# Minibinder substitutions against a Shewanella DUF4145 protein

The target was a DUF4145 domain-containing protein from Shewanella.

Target sequence: MALWVGDCPRCKAKNMTFDVESYVFVRKFTNFQDILEVSAQCRQCRQLSILLCLSQNHDHSHKGRIAIAAIPDDLENHFKFQRLVTNADIDVAEAPEHTPSDIKQAFEEGAKCLAVGCNNASGAMFRLALDLSSKSLLPEEGSPDINYRQRTNLADRLNWLFDNRHWPESLRELAVCIRLDGNDGAHDGALGIEDAEDLMDFTYLLLEKIYTEPARIEASKARREARRTAAKV

Starting binder: SDLEWFRSLSKEMQRRLAMRLLRALRRQVEDSGQADSEKGKEILATVAFLQEHVEGVDDDSDDEVLDEAFIIIMANFKALRQ

Predicted starting complex, target first:
């Protein structure tokens, strides 16, 4: 009987024995290794979990599912356990290109919350992404151009930024949507799935305008300058 | 400029954005205490009218329906801030 010993992600039992039920081929990893997903049942809670494994031998990889009787002993004698398949493996929206790492993290956490139906939490994370990005654009501490309230209050900060950066007014209204709807999720708990999906997509558009578009413009300028320099030689 | 950006979005995204902006405009009228003013009443009536027209937009709808809605929405945001 094929067995695996590990911590159950469902009931949190430590060092629990699982009965291996089946496995399937997912894709080739190297010339000599395949990625497999293995279903195994916890002996305590009786629920299934999916193990991500590597095969060192192609004998099983081309046939798809193979009967569990073909695995005669401990799973690790045949397949290298890598990790449990969890919510971290859900394919979710990535932040736009060139988004700073702390803001990227907030956005993608919001996308993961949305994927599992935590709408209010997702909205709060998109508002956090807006808060962090807006702070990154302010003048140095002590600048006479901006006061303490404008620096610390999101609504006043956004108004200051849009008044001083000459950005299109449509972006201001996007930012207002994210601030108001994200706040509703955090305080009222009333954010629906459609609302949270809109906030994700609007936050993406805003971050793209703030970070991705300027970086692309700068790359385009660099390419034109390189062509001019090459033409001179 | 703003309209060119709006036109670059898919029609479905344009509809979703317009509906959300109409909700935001209503909320800003109410939060500013202007809901009973003549200007606020005009904005709220415009919001209600546009919500009915924008909600029904699909792939068969005239492209100019959403363009006109966006222009009116942004004009009303500007008017509210003056």
């Amino acid at each position: 009987m094929a067995l695996w010993v590990g911590d159950c992600p469902r009931c949190k039992a430590k060092n629990m024995t699982f009965d291996v039920e089946s496995y399937v081929f997912v894709r080739k990893f190297t010339n000599f290794q395949d990625i497999l997903e293995v279903s195994a049942q916890c002996r305590q809670c009786r629920q299934l979990s999916i193990l991500l494994c590597l095969s060192q031998n192609h004998d099983h990889s081309h046939k798809g599912r193979i009967a569990i009787a073909a695995i005669p002993d401990d799973l690790e004698n045949h397949f290298k356990f890598q990790r449990l398949v969890t919510n971290a493996d859900i394919d979710v929206a990535e932040a736009p290109e060139h988004t700073p790492s702390d803001i990227k993290q907030a956005f993608e956490e919001g996308a993961k919350c949305l994927a599992v139906g935590c709408n209010n939490a997702s909205g709060a994370m998109f508002r956090l992404a807006l808060d962090l990005s807006s702070k990154s654009l302010l003048p140095e501490e002590g600048s006479p151009d901006i006061n303490y309230r404008q620096r610390t209050n999101l609504a006043d900060r956004l108004n200051w930024l849009f008044d001083n950066r000459h950005w299109p007014e449509s972006l201001r209204e996007l930012a207002v949507c994210i601030r108001l709807d994200g706040n509703d999720g955090a305080h009222d708990g009333a954010l629906g799935i459609e609302d949270a999906e809109d906030l994700m997509d609007f936050t993406y558009l805003l971050l793209e305008k703030i970070y991705t578009e300027p970086a692309r413009i700068e790359a385009s300028k660099a390419r034109r300058e390189a062509r001019r320099t090459a033409a001179k030689v | 400029s703003d309209l060119e950006w709006f036109r670059s979005l898919s029609k479905e995204m344009q509809r979703r954005l317009a509906m959300r902006l109409l909700r935001a405009l209503r909320r800003q009228v109410e939060d500013s205490g202007q809901a009973d003013s003549e200007k606020g009443k005009e904005i709220l009536a415009t919001v209600a009218f546009l919500q009915e027209h924008v909600e029904g937009v699909d792939d068969d709808s005239d492209d100019e329906v959403l363009d006109e809605a966006f222009i009116i929405i942004m004009a009303n945001f500007k008017a509210l801030r003056q």

Nothing was measured: structures and outcomes alike came from computer predictions of the interface.

## R16Q and R20Y

In binder helix 2, R16 formed salt bridges with target D201 and D198, and R20 with target D181, D195 and D198. Replacing both was predicted to be very harmful. The variant could not be placed reliably, probably because this acidic patch needed positive charge opposite it.

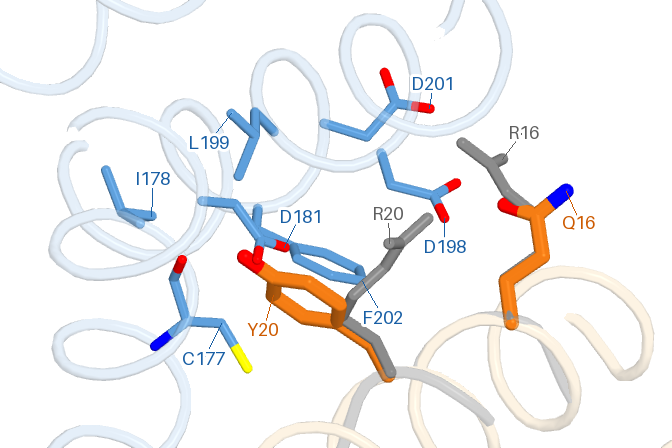
R16Q and R20Y overlaid on the earlier pose, with old side chains gray, new ones orange and target residues, including D181, D198 and D201, blue. Only one of the repeated predictions is pictured each time, with dashes for its possible hydrogen bonds; the text counts only contacts that most of the models share.

## R23L and F77W

Binder R23, in helix 2, paired with target D195, while F77, in helix 4, lay against target E173. The substitutions were predicted to be harmless but no improvement, so the incumbent stayed. In a shifted pose, L23 had no lasting contact and W77 still met E173. A new salt bridge from binder R20 to target E197 may have offset the losses.

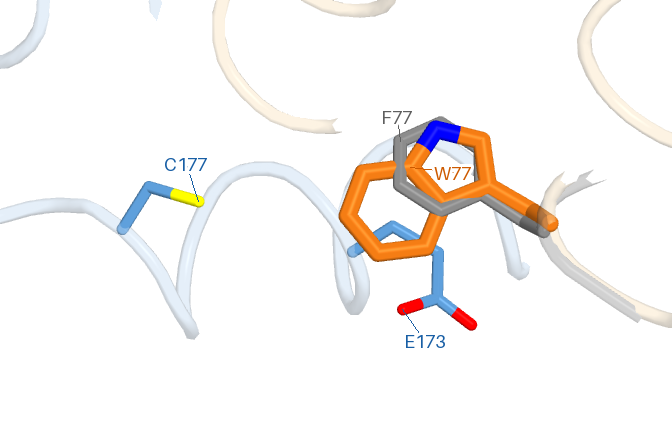
F77W beside target E173 and C177, in the new pose.

## F77L and R81W

Both helix 4 residues contacted target E173, and R81 also bridged to target E169. By the model, this variant was less likely to bind. L77 lost steady contact, and W81 rested on target R172 and V176, apparently a poor exchange for the original packing and salt bridges.

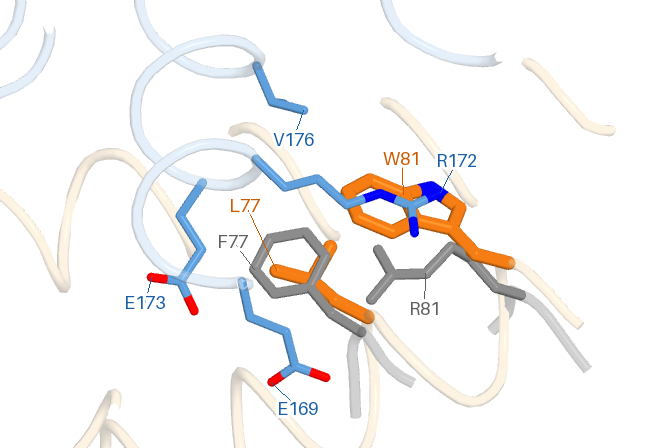
F77L and R81W with target E169, R172, E173 and V176.

## R16N and L21M

In helix 2, R16 had paired with target D198 and D201, and L21 had touched target E173. The prediction was a harmful change. The pose moved, M21 met target S170, and N16 only grazed D201. Lost charge pairing was a plausible cause, though neither substitution was tested alone.

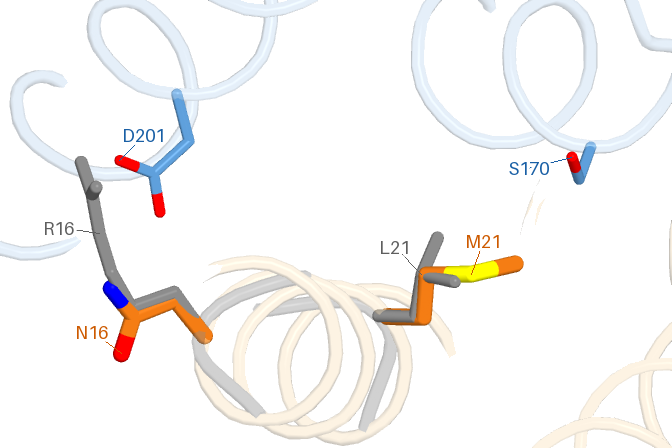
R16N and L21M near target D201 and S170, in the new pose.

## D2L and R27I

Binder D2, in helix 1, hydrogen-bonded to target S170 and the E169–S170 backbone; R27, in helix 2, touched target L180 and paired with D184. Binding became less likely in the model. L2 lay against S170 and I27 against L180, but neither side chain could make the former polar bonds, which may explain the decline.

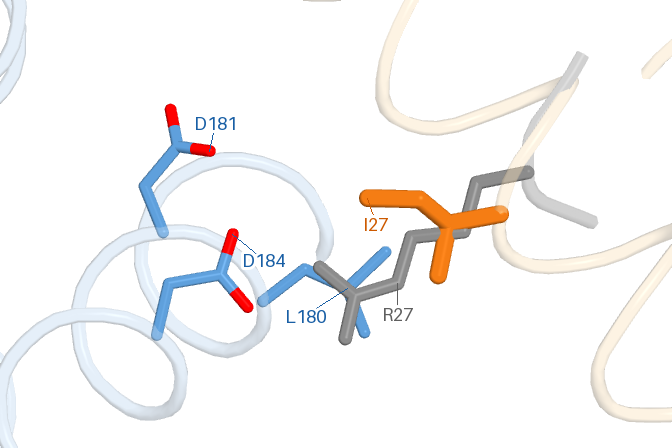
R27I beside target L180, D181 and D184.

## D2Y and R81I

These substitutions replaced D2, hydrogen-bonded to target E169 and S170, and R81, paired with target E169 and E173. Together they were predicted to be harmful. No dependable pose emerged, so the loss of those polar bonds remained a tentative explanation.

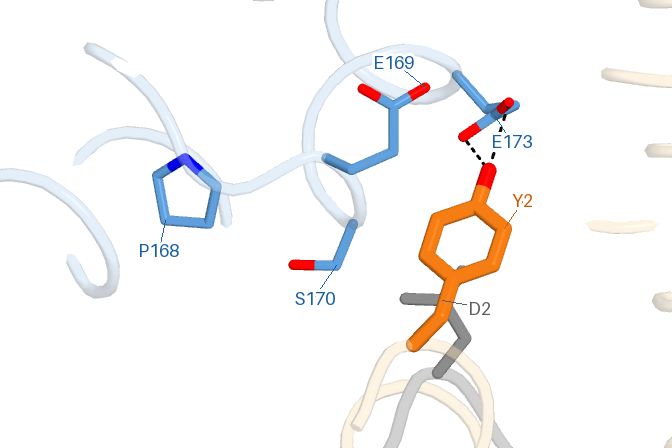
D2Y with target P168, E169 and S170.

## W5L and R81K

W5 of helix 1 sat against target S170, and binder R81 bridged target E169 and E173. The model found this variant about as likely to bind as the incumbent, which was kept. The pose shifted, L5 touched target P168, and K81 still paired with E173. Retaining hydrophobicity at one position and charge at the other seemed sufficient.

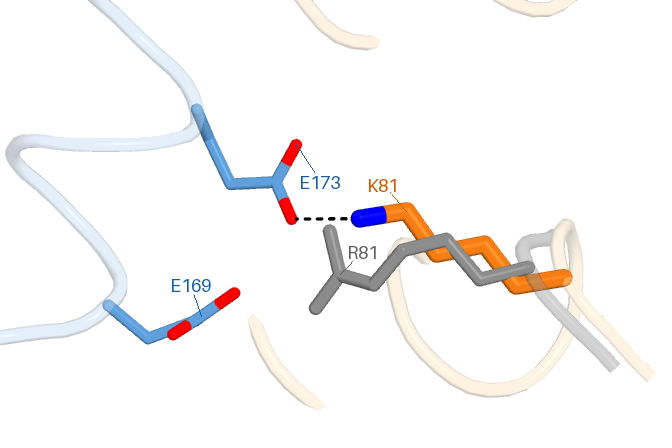
R81K near target E169 and E173, in the new pose.

## W5N and R27F

Binder W5 had contacted target S170, and R27 target L180 and D184. This pair left the binder far less likely to bind, by the model. Without a trustworthy pose, the cost of a small polar residue at position 5 could not be separated from that of an aromatic at 27.

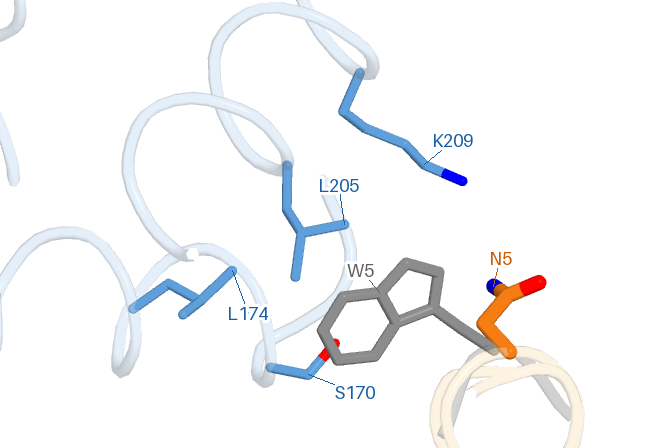
W5N overlaid on the earlier pose, with target S170, L174, L205 and K209.

## L21H and R81Q

Binder L21 lay against target E173, and R81 formed salt bridges with that glutamate and target E169. A strongly harmful effect was predicted. The variant's placement was uncertain; a polar ring in a packed position and the lost charge were both possible causes.

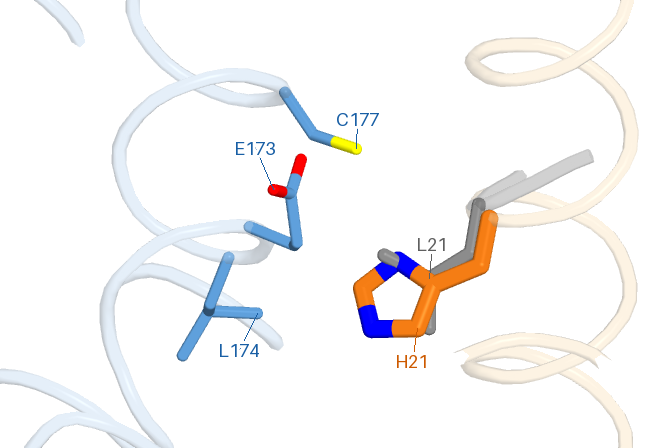
L21H with target E173, L174 and C177.

## L9V and R27E

L9, in a binder loop, touched target L205, while R27 contacted target L180 and D184. The pair was predicted to be helpful, and the variant became the incumbent. V9 only brushed L205 and E27 had no stable partner, although binder R23 gained a salt bridge to target D181. These contacts did not clearly explain the gain.

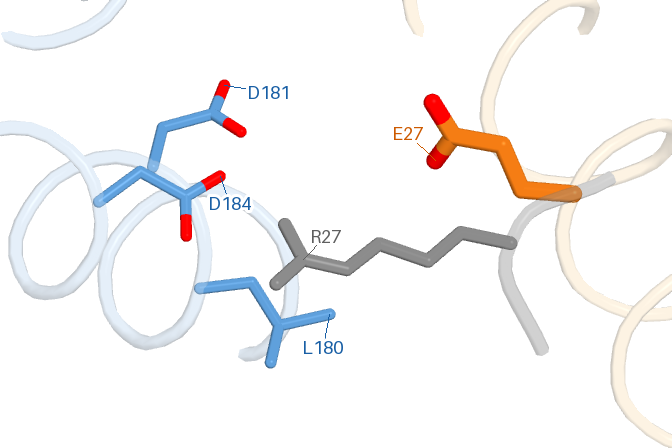
R27E near target L180, D181 and D184.

## R16H and L17I

In the new incumbent, R16 paired with target D198 and D201, and its neighbour L17 nestled against target L174, F202 and L205. Modelled binding became much less likely. H16 scarcely reached D201, and I17 kept only L205. Histidine's mostly neutral ring and isoleucine's different branching probably suited the acidic and hydrophobic patches poorly.

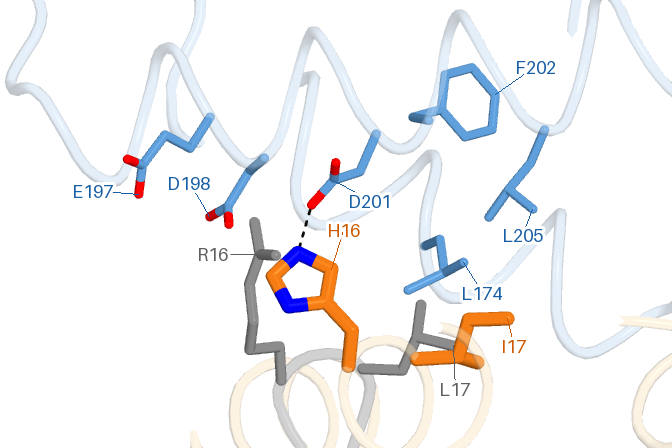
R16H and L17I with target L174, D198, D201, F202 and L205.

## D2E and L17F

Binder D2 hydrogen-bonded to target E169 and S170, while L17 occupied the target's L174, F202 and L205 patch. The combination was predicted to be very harmful. E2 preserved the hydrogen bonds, but F17 lost L205, and binder F70 and M74 came away from S170. The bulkier ring may have disturbed how the helices sat.

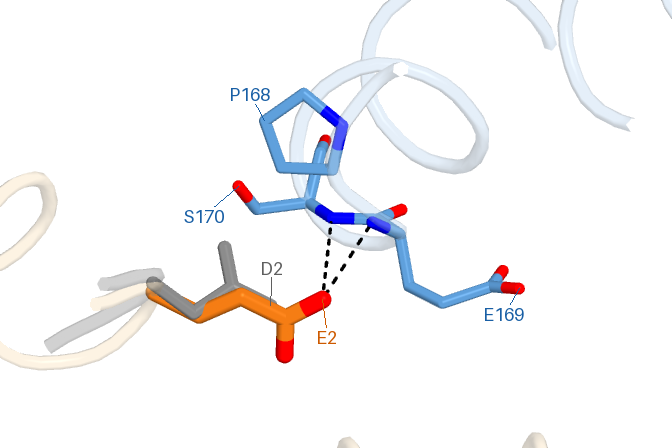
D2E beside target P168, E169 and S170.

## D2E and E27K

Binder D2 engaged target P168, E169 and S170, whereas E27 had no consistent contact. By the model, this variant was far more likely to bind, and it became the incumbent. E2 kept the aspartate's contacts, and K27 lay against target C177 and hydrogen-bonded to its backbone. The pose shifted, bringing binder V9, M13 and R20 against target L205, Y204 and E197, respectively.

Lysine plausibly suited the acidic surroundings better than glutamate, although its effect was not isolated. The result also pointed to L17F as the previous variant's liability.

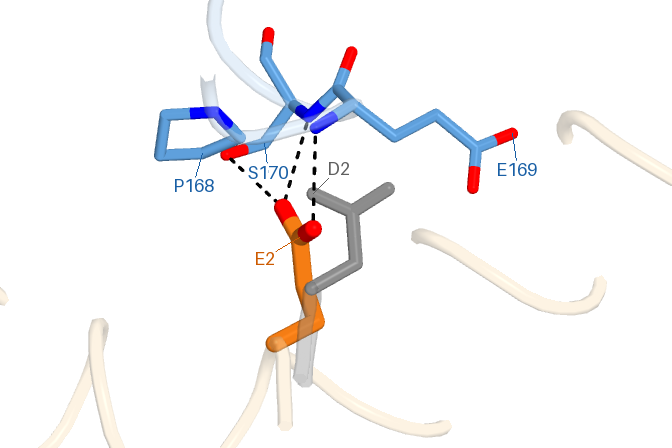
D2E with target P168, E169 and S170.

## M13Q and F77Y

M13 of helix 2 rested on target Y204 and L205, and binder F77 on target E173. These substitutions were predicted to do considerable harm. Y77 kept its contact, but Q13 only skimmed Y204, and binder V9 and L17 lost packing too. A polar amide probably loosened this hydrophobic cluster.

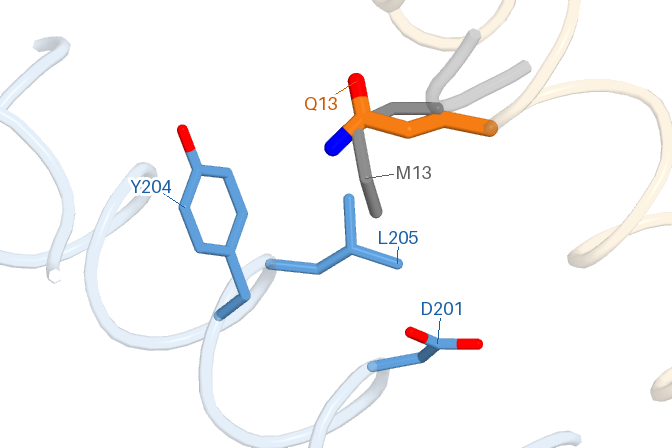
M13Q near target D201, Y204 and L205.

## R16I and L17M

Binder R16 paired with target D201, and L17 touched target L174 and L205. The model rated the variant much less likely to bind. I16 met D201 without a salt bridge, M17 kept only L205, and binder R20 lost target E197. Both charge pairing and fit appeared to suffer.

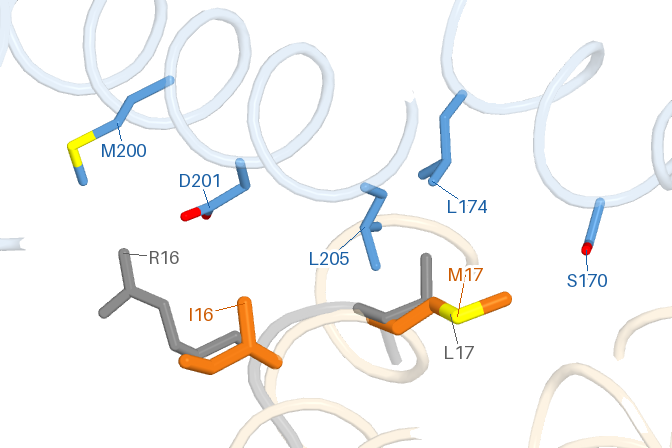
R16I and L17M with target L174, D201 and L205.

## E2H and K78R

Binder E2 hydrogen-bonded to target S170 and the E169–S170 backbone, while K78 in helix 4 had no regular partner. The change was predicted to be harmful. H2 hydrogen-bonded to E169 and R78 formed a salt bridge with it, which apparently did not make up for the lost bonds.

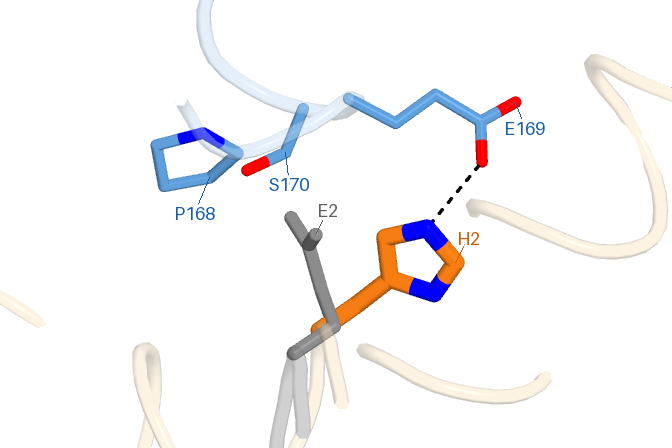
E2H beside target P168, E169 and S170.

## The final design: D2E, L9V and R27K

The best design combined L9V with D2E and a lysine at position 27, reached by way of glutamate. By the model, it was far more likely to bind than the starting binder, and its interface was predicted with confidence.

Final binder: SELEWFRSVSKEMQRRLAMRLLRALRKQVEDSGQADSEKGKEILATVAFLQEHVEGVDDDSDDEVLDEAFIIIMANFKALRQ

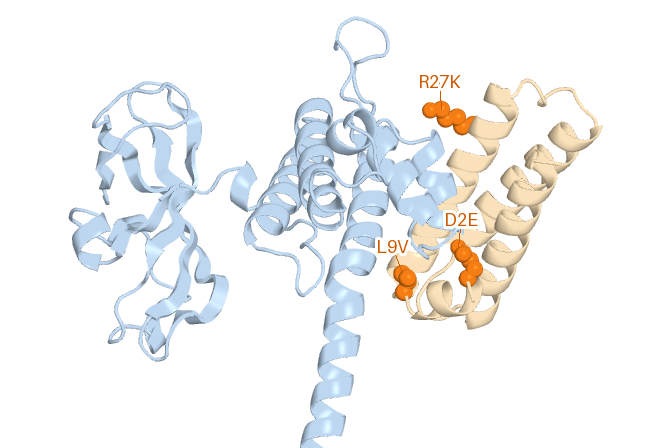
The final complex, with the target pale blue, the binder pale orange and the D2E, L9V and R27K side chains as orange spheres.

The predictions favored a positively charged helix 2, with R16, R20 and R23 facing the target's acidic stretch from E194 to D201, and K27 reaching target C177. Alongside, they favored hydrophobic M13, L17 and L21 around target L174, Y204 and L205. Binder position 2 fared best with a carboxylate accepting hydrogen bonds from target E169 and S170, and helix 4 with an aromatic at 77 and a cation at 81, both against target E173.

Binder position 23 tolerated leucine, and position 27 did not need its salt bridge to target D184. The predictions argued against removing R16 or R20, putting polar residues at 5, 13 or 21, neutralizing 2 or 81, or replacing L17 even with another hydrophobic residue. Because substitutions always came in pairs, each single-position preference remained an inference.